# A minibinder against a flavin reductase-like protein

The surface this binder covers is built around a short helix, with a glycine-rich turn to one side and a polar loop and a stretch of strand nearby. It belongs to a flavin reductase-like domain-containing protein from Pseudomonadota.

Target sequence: MDAPPPRRQAMEGSSMSVTQQSFRAAMSHLAAAVNLITTDGPGGRAGMTASAVCSVTDSPPTLLTCINQSARLNALVKANGVFCVNILAAAHQELSGLFANSKEEMEARFAMGHWGRLVTGAPVLEEAPVCCDCRVTQAVEAGTHTVFLGEVVGLRVTEGEPDGLVYFRRAYHQLVTPRAAPAGK

Starting binder, 70 residues: VEKISAEEYDRRGLELADQYNKGEITGKQFKEKMIELDKYMPNTHVASEKLAIKIREFYEKNPELDDSSP

A model of the two together, with the target as the first chain:
Amino acid sequence: MDAPPPRRQAMEGSSMSVTQQSFRAAMSHLAAAVNLITTDGPGGRAGMTASAVCSVTDSPPTLLTCINQSARLNALVKANGVFCVNILAAAHQELSGLFANSKEEMEARFAMGHWGRLVTGAPVLEEAPVCCDCRVTQAVEAGTHTVFLGEVVGLRVTEGEPDGLVYFRRAYHQLVTPRAAPAGK
Amino acid sequence: VEKISAEEYDRRGLELADQYNKGEITGKQFKEKMIELDKYMPNTHVASEKLAIKIREFYEKNPELDDSSP
């Protein structure tokens, strides 16, 4: 469905130059699931909150994540060749804040939460709704960021219907899971 | 940009680490030079264990050089 937006009346906005600032403001309206990207290996352990995650293909299962070249996580994913995408639930908002703060020591970040392993050795958040454990298959440098493609070689899905954690307009939001009506009494 | 071999990437990375450890370049310069070198890294290459250990040691000594932008 690639129709252009409706004419004017209901969708009025202003045309503006494309700058770093205007682009960031525009992208803040792109609601996104909140994830922790984690790695470990010979280069050491790191983790960081990220929303730039996208499914690429299921043949083989592949996703991408975009990581700022200035972040320690970027260098360590390149050094280790692995990363895990830990998709967060609403209950993980505090943990998300901790992993988003570059001033927090890496040990302090990992002291919160319960961490395990699947296939690659990358840290896996045990209570996360979904963990996708990946081997890096390609790293593409794009401006200030690296686009990492990763083949999903380990997958864990937690039972239940946890509320989602979403970032939208520079704030956290809970995506409430609809409740099924109780079975008849 | 034309990629270099995995062996050449590792050699250049270890040379930068040596320059940093000898005080010939700063930690900030090491980080910037590694970012530039990474443009030439083969898509499927993972850093050698030797280089990975040097990167680990670098960030253990320089935790403040971790600059994440949301």

The binder's third helix lies across target P42–G44 and R72–A79, its second helix meets target Q69, S70 and K78, and its loops fill in around them. Nothing here is measured experimentally: structures and binding effects alike are computational predictions. Each trial mutates the best design so far, the template, and is compared with it.

## Trial 1: K39A+A52M

Predicted affinity after K39A+A52M is much lower. Binder K39 only grazes target E141, whereas A52 sits against target P42 and A79. Methionine may be too large there, but the variant has no reliable pose in which to check.

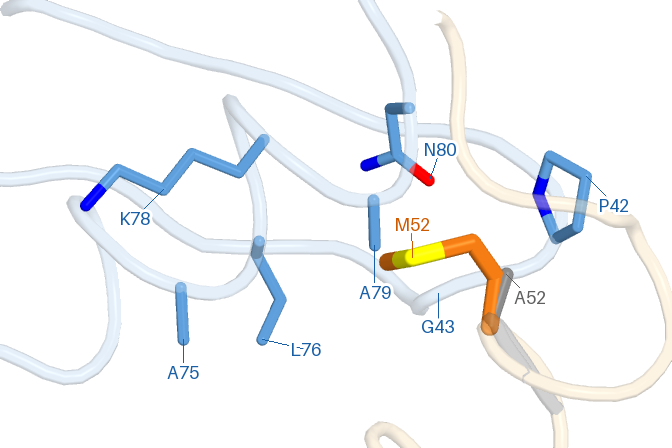
A52M overlaid on the template's pose near target P42 and A79, with the old side chain gray, the new one orange and target residues blue. Only one of the repeated predictions is pictured each time, with dashes for its possible hydrogen bonds; the text counts only contacts that most of the models share.

## Trial 2: D38G+R56M

With D38G+R56M, the binder likely ranks far below the template. Glycine gives up the salt bridge to target K78. Methionine still covers target G43 and G44, but binder Y59 leaves target A75 and L76, so either mutation could be costly.

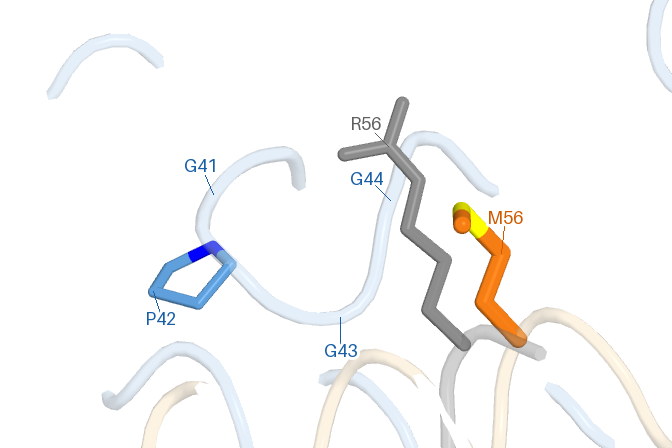
R56M beside target G41–G44.

## Trial 3: R56K+S68V

Binding is expected to stay about level with R56K+S68V, and neither mutation is kept. Lysine preserves the contact with target G43 and G44. Valine settles against target M48 and A100–S102, a patch serine only skims, while binder N43 loses target Q138. Gains and losses may cancel.

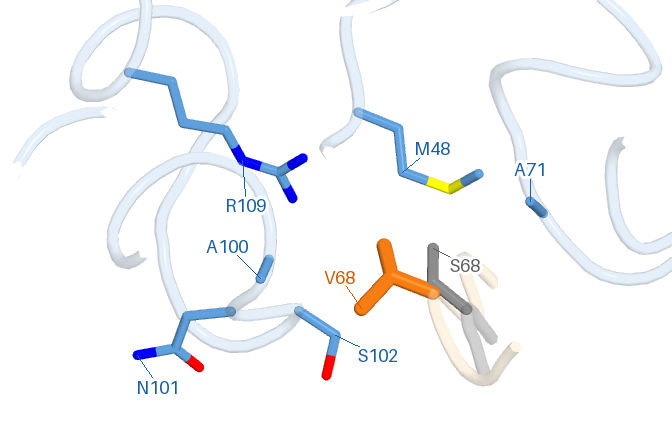
S68V among target M48, A100, N101 and S102.

## Trial 4: A52P+R56I

With A52P+R56I, the modelled hold loosens sharply, and the binder cannot be placed reliably. Both original residues face the target's P42–G44 turn from the third helix. Proline interrupts helical hydrogen bonding and isoleucine branches near the backbone, so a disturbed helix is plausible.

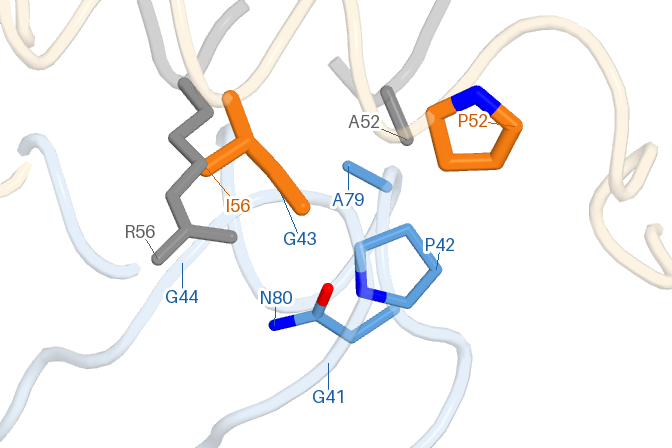
R56I and A52P overlaid on the template's pose, with target G41–G44 and A79.

## Trial 5: D38H+A52Q

Swapped into the template, D38H+A52Q is predicted to impair binding severely. Histidine removes the negative charge paired with target K78, and glutamine adds bulk where alanine meets target P42 and A79. Either could matter, and no dependable pose emerges.

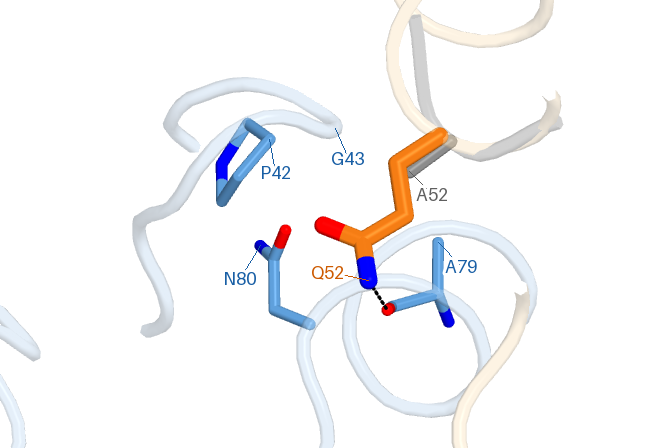
A52Q near target P42 and A79.

## Trial 6: K31L+I35Q

The computed verdict on K31L+I35Q is that it destabilizes binding. Glutamine keeps isoleucine's contact with target Q69 and adds a hydrogen bond to its backbone. Leucine, however, cannot replace lysine's hydrogen bond to the target S70 backbone and finds no lasting partner, a loss that may outweigh the gain.

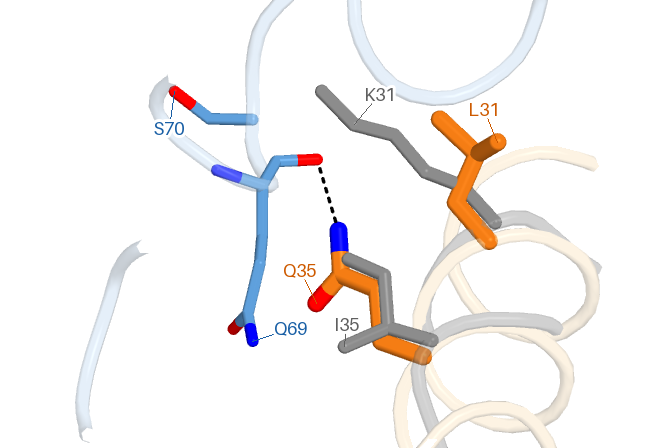
I35Q and K31L beside target Q69 and S70.

## Trial 7: V46Y+R56L

Modelled affinity following V46Y+R56L turns out far lower. Valine rests on target G81, while the larger tyrosine merely brushes target K78. Leucine still reaches target G43 and G44, yet binder Y59 again comes off target A75 and L76, suggesting a less well seated third helix.

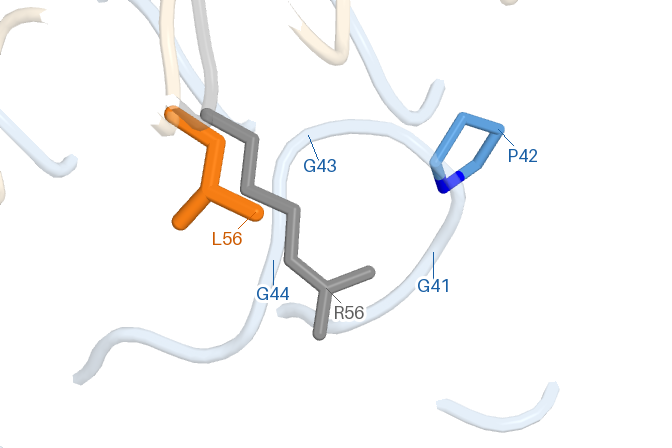
R56L at the target's G41–G44 turn.

## Trial 8: N43M+V46S

N43M+V46S likely puts the binder well below the template. These loop positions normally touch target Q138 and G81, respectively. Serine offers less nonpolar surface than valine, but without a credible pose I cannot assign the loss.

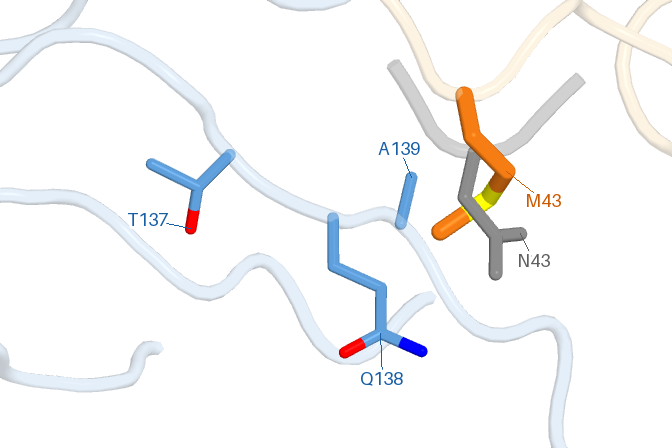
N43M overlaid on the template's pose beside target T137–A139.

## Trial 9: I53F+R56Y

With I53F+R56Y, binding is expected to fall steeply. Binder position 53 remains marginal to target P42, and tyrosine covers the same target glycines as arginine. Binder Y59 loses target A75, but that hardly explains so large a drop.

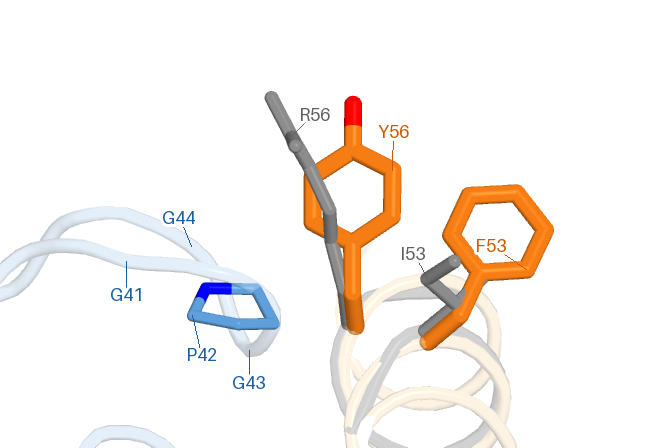
R56Y and I53F with target G41–G44.

## Trial 10: I53L+L65A

With I53L+L65A, the predicted hold is essentially unchanged, and the template stays. Before and after, these positions only graze target P42 and S70, respectively, which may explain their tolerance. A new contact between binder M41 and target K78 brings no evident benefit.

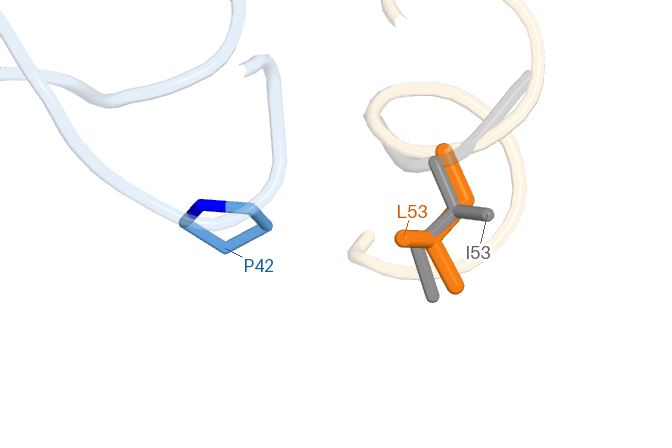
I53L near target P42.

## Trial 11: N43H+R56H

Introducing N43H+R56H impairs predicted binding. Binder H43 keeps target Q138, reaches V140 and hydrogen-bonds to the A139 backbone. Binder H56 retains the glycine contacts and bonds to the target G43 backbone, while binder E60 forms a salt bridge with target R72. These added contacts leave the decline unexplained.

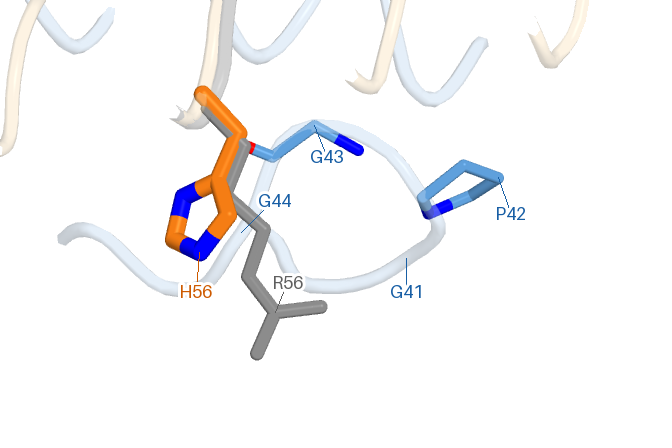
R56H beside target G41–G44.

## Trial 12: V46E+D67H

V46E+D67H is computed to be strongly destabilizing for binding, with no trustworthy pose. Glutamate puts a charge where valine meets target G81. Binder D67 hydrogen-bonds to target S70 through its own backbone, and histidine might disfavor the loop shape this requires.

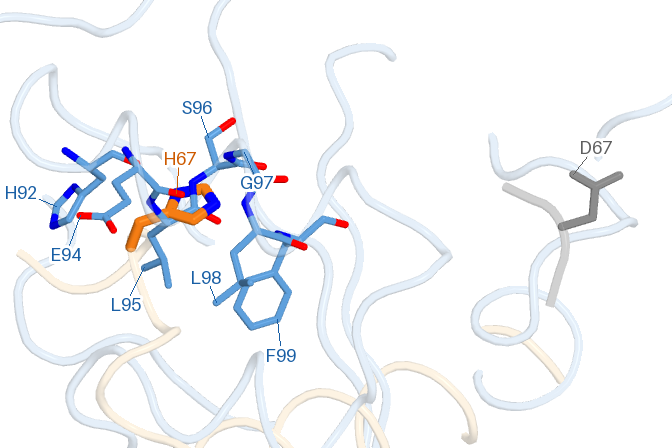
D67H overlaid on the template's pose, with target H92 and E94–F99.

## Trial 13: V46I+E49L

Predicted affinity after V46I+E49L is much lower. The binder shifts, the two positions lose their respective partners, target G81 and P42, and binder Y59 leaves target A75 and L76. Greater hydrophobicity does not help here, though the pair cannot be separated.

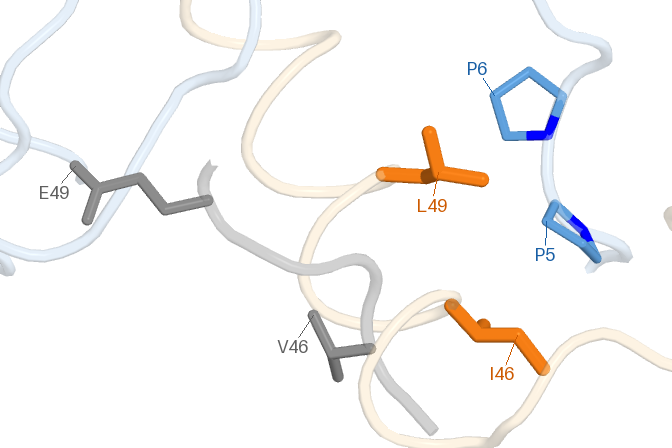
V46I and E49L with target P5 and P6, the old binder overlaid on the new pose.

## Trial 14: D67L+S69L

With D67L+S69L, the binder likely falls far behind the template. In the binder's tail, D67 bonds to target S70, and S69 lightly touches target N68. Two leucines may suit this polar patch poorly, although the variant's placement is too uncertain to say.

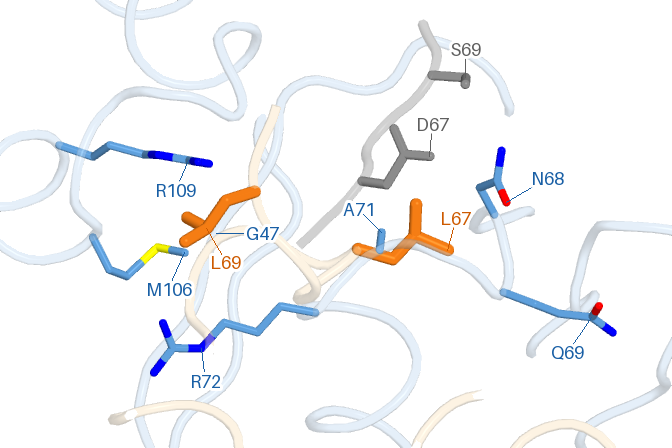
D67L and S69L overlaid on the template's pose near target N68, Q69 and R72.

## Trial 15: A6G+N43V

With A6G+N43V, binding is expected to increase, and this variant becomes the template. Valine keeps the contact with target Q138 and adds A139, with which it shares a backbone-to-backbone hydrogen bond. Its preference for extended conformations may help it meet the strand. Binder position 6 has no persistent target contact either way, but an indirect contribution from glycine remains possible.

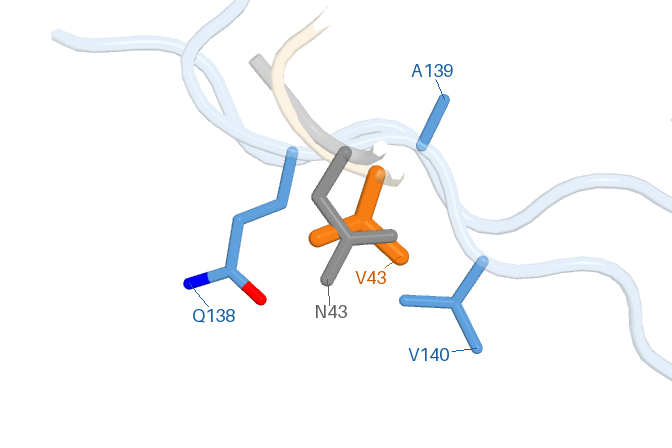
N43V alongside target Q138, A139 and V140.

## Trial 16: R56T+S68H

With R56T+S68H, the modelled hold loosens greatly, leaving no well-defined pose. In the new template, binder R56 covers the target glycines and bonds to the target P42 backbone, while binder S68 touches target M48. Threonine may be too short, or histidine too bulky.

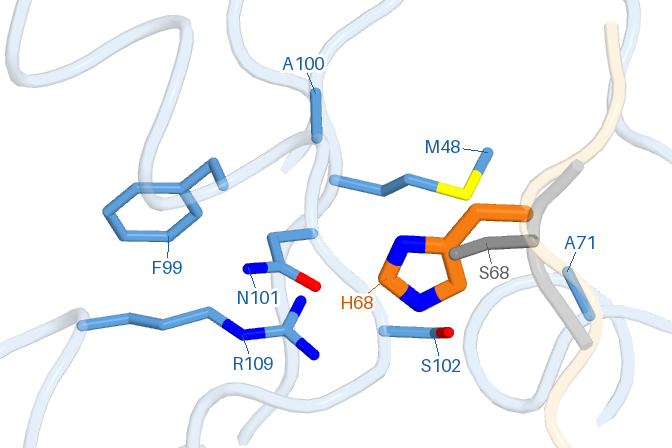
S68H among target M48, A71 and F99–S102.

## Trial 17: I35T+E60Q

Placed in the template, I35T+E60Q is predicted to weaken binding. Threonine still meets target Q69, with less nonpolar surface to offer, and glutamine loses glutamate's faint contact with target R72. A hydrogen bond from the binder's P70 backbone to target R24 also disappears. No single cause stands out.

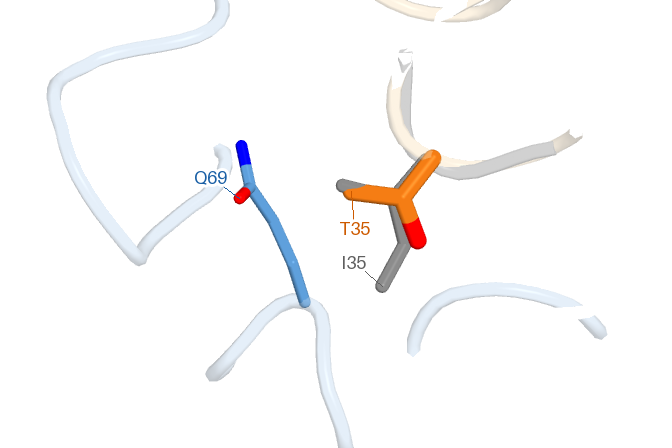
I35T beside target Q69.

## Trial 18: V43N+Y59W

V43N+Y59W is computed to stabilize binding, and both mutations are kept. The template's Y59 touches only target R72, whereas the broader tryptophan spans R72, A75 and L76, and binder I55 now meets target A79. The restored asparagine gives up valine's packing but retains the backbone bond to target A139; the bond from binder P70 to target R24 is lost. Better coverage of the target helix is the plausible gain, though tryptophan is never tested alone.

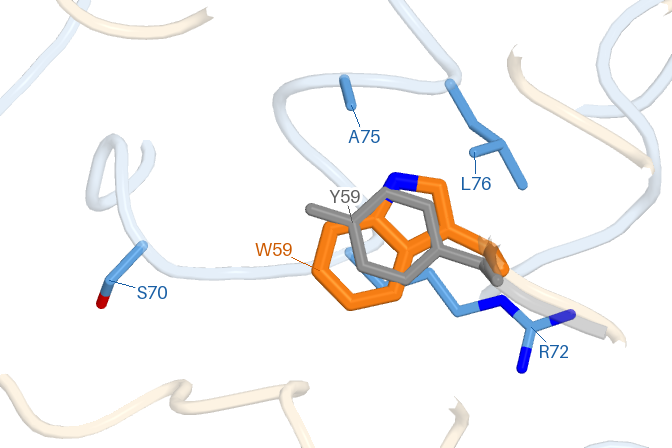
Y59W with target S70, R72, A75 and L76.

## The resulting design

The best design is that of trial 18, predicted to bind far better than the start. Because position 43 has reverted, it differs only by A6G+Y59W.

Final sequence: VEKISGEEYDRRGLELADQYNKGEITGKQFKEKMIELDKYMPNTHVASEKLAIKIREFWEKNPELDDSSP

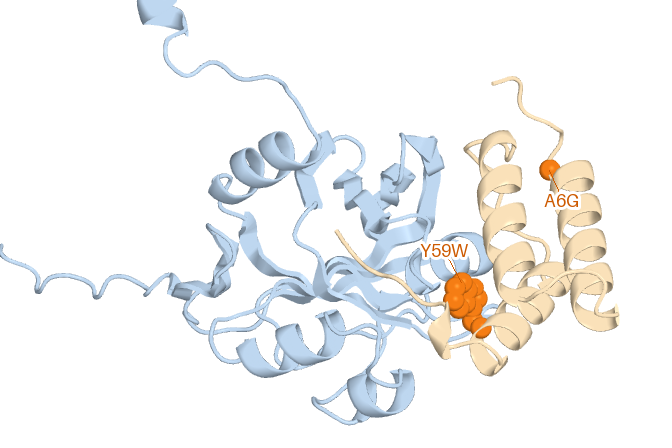
The final complex, target pale blue and binder pale orange, with the changes A6G and Y59W as orange spheres.

## What this target wants

The predictions favor a third helix with a broad aromatic at binder position 59 over target R72, A75 and L76, supported by I55 against target A79. They favor a small residue at 52 against target P42 and A79, and a long, positive one at 56 over target G43 and G44. Only the lysine variant keeps pace with arginine there, although every substitution comes paired with another.

Around this core, the preferred designs keep acidic D38 opposite target K78, K31 donating a hydrogen bond to target S70, nonpolar I35 and V46 on target Q69 and G81, and E49 on target P42. Binder D66 pairs with target R109, and backbone bonds from binder 43, 47 and 67 reach target A139, K78 and S70, respectively.

The predictions argue against bulk or proline at binder position 52, uncharged replacements at 38 or 56, replacing V46, and histidine or leucine at 67. Additional contacts alone do not ensure better predicted binding.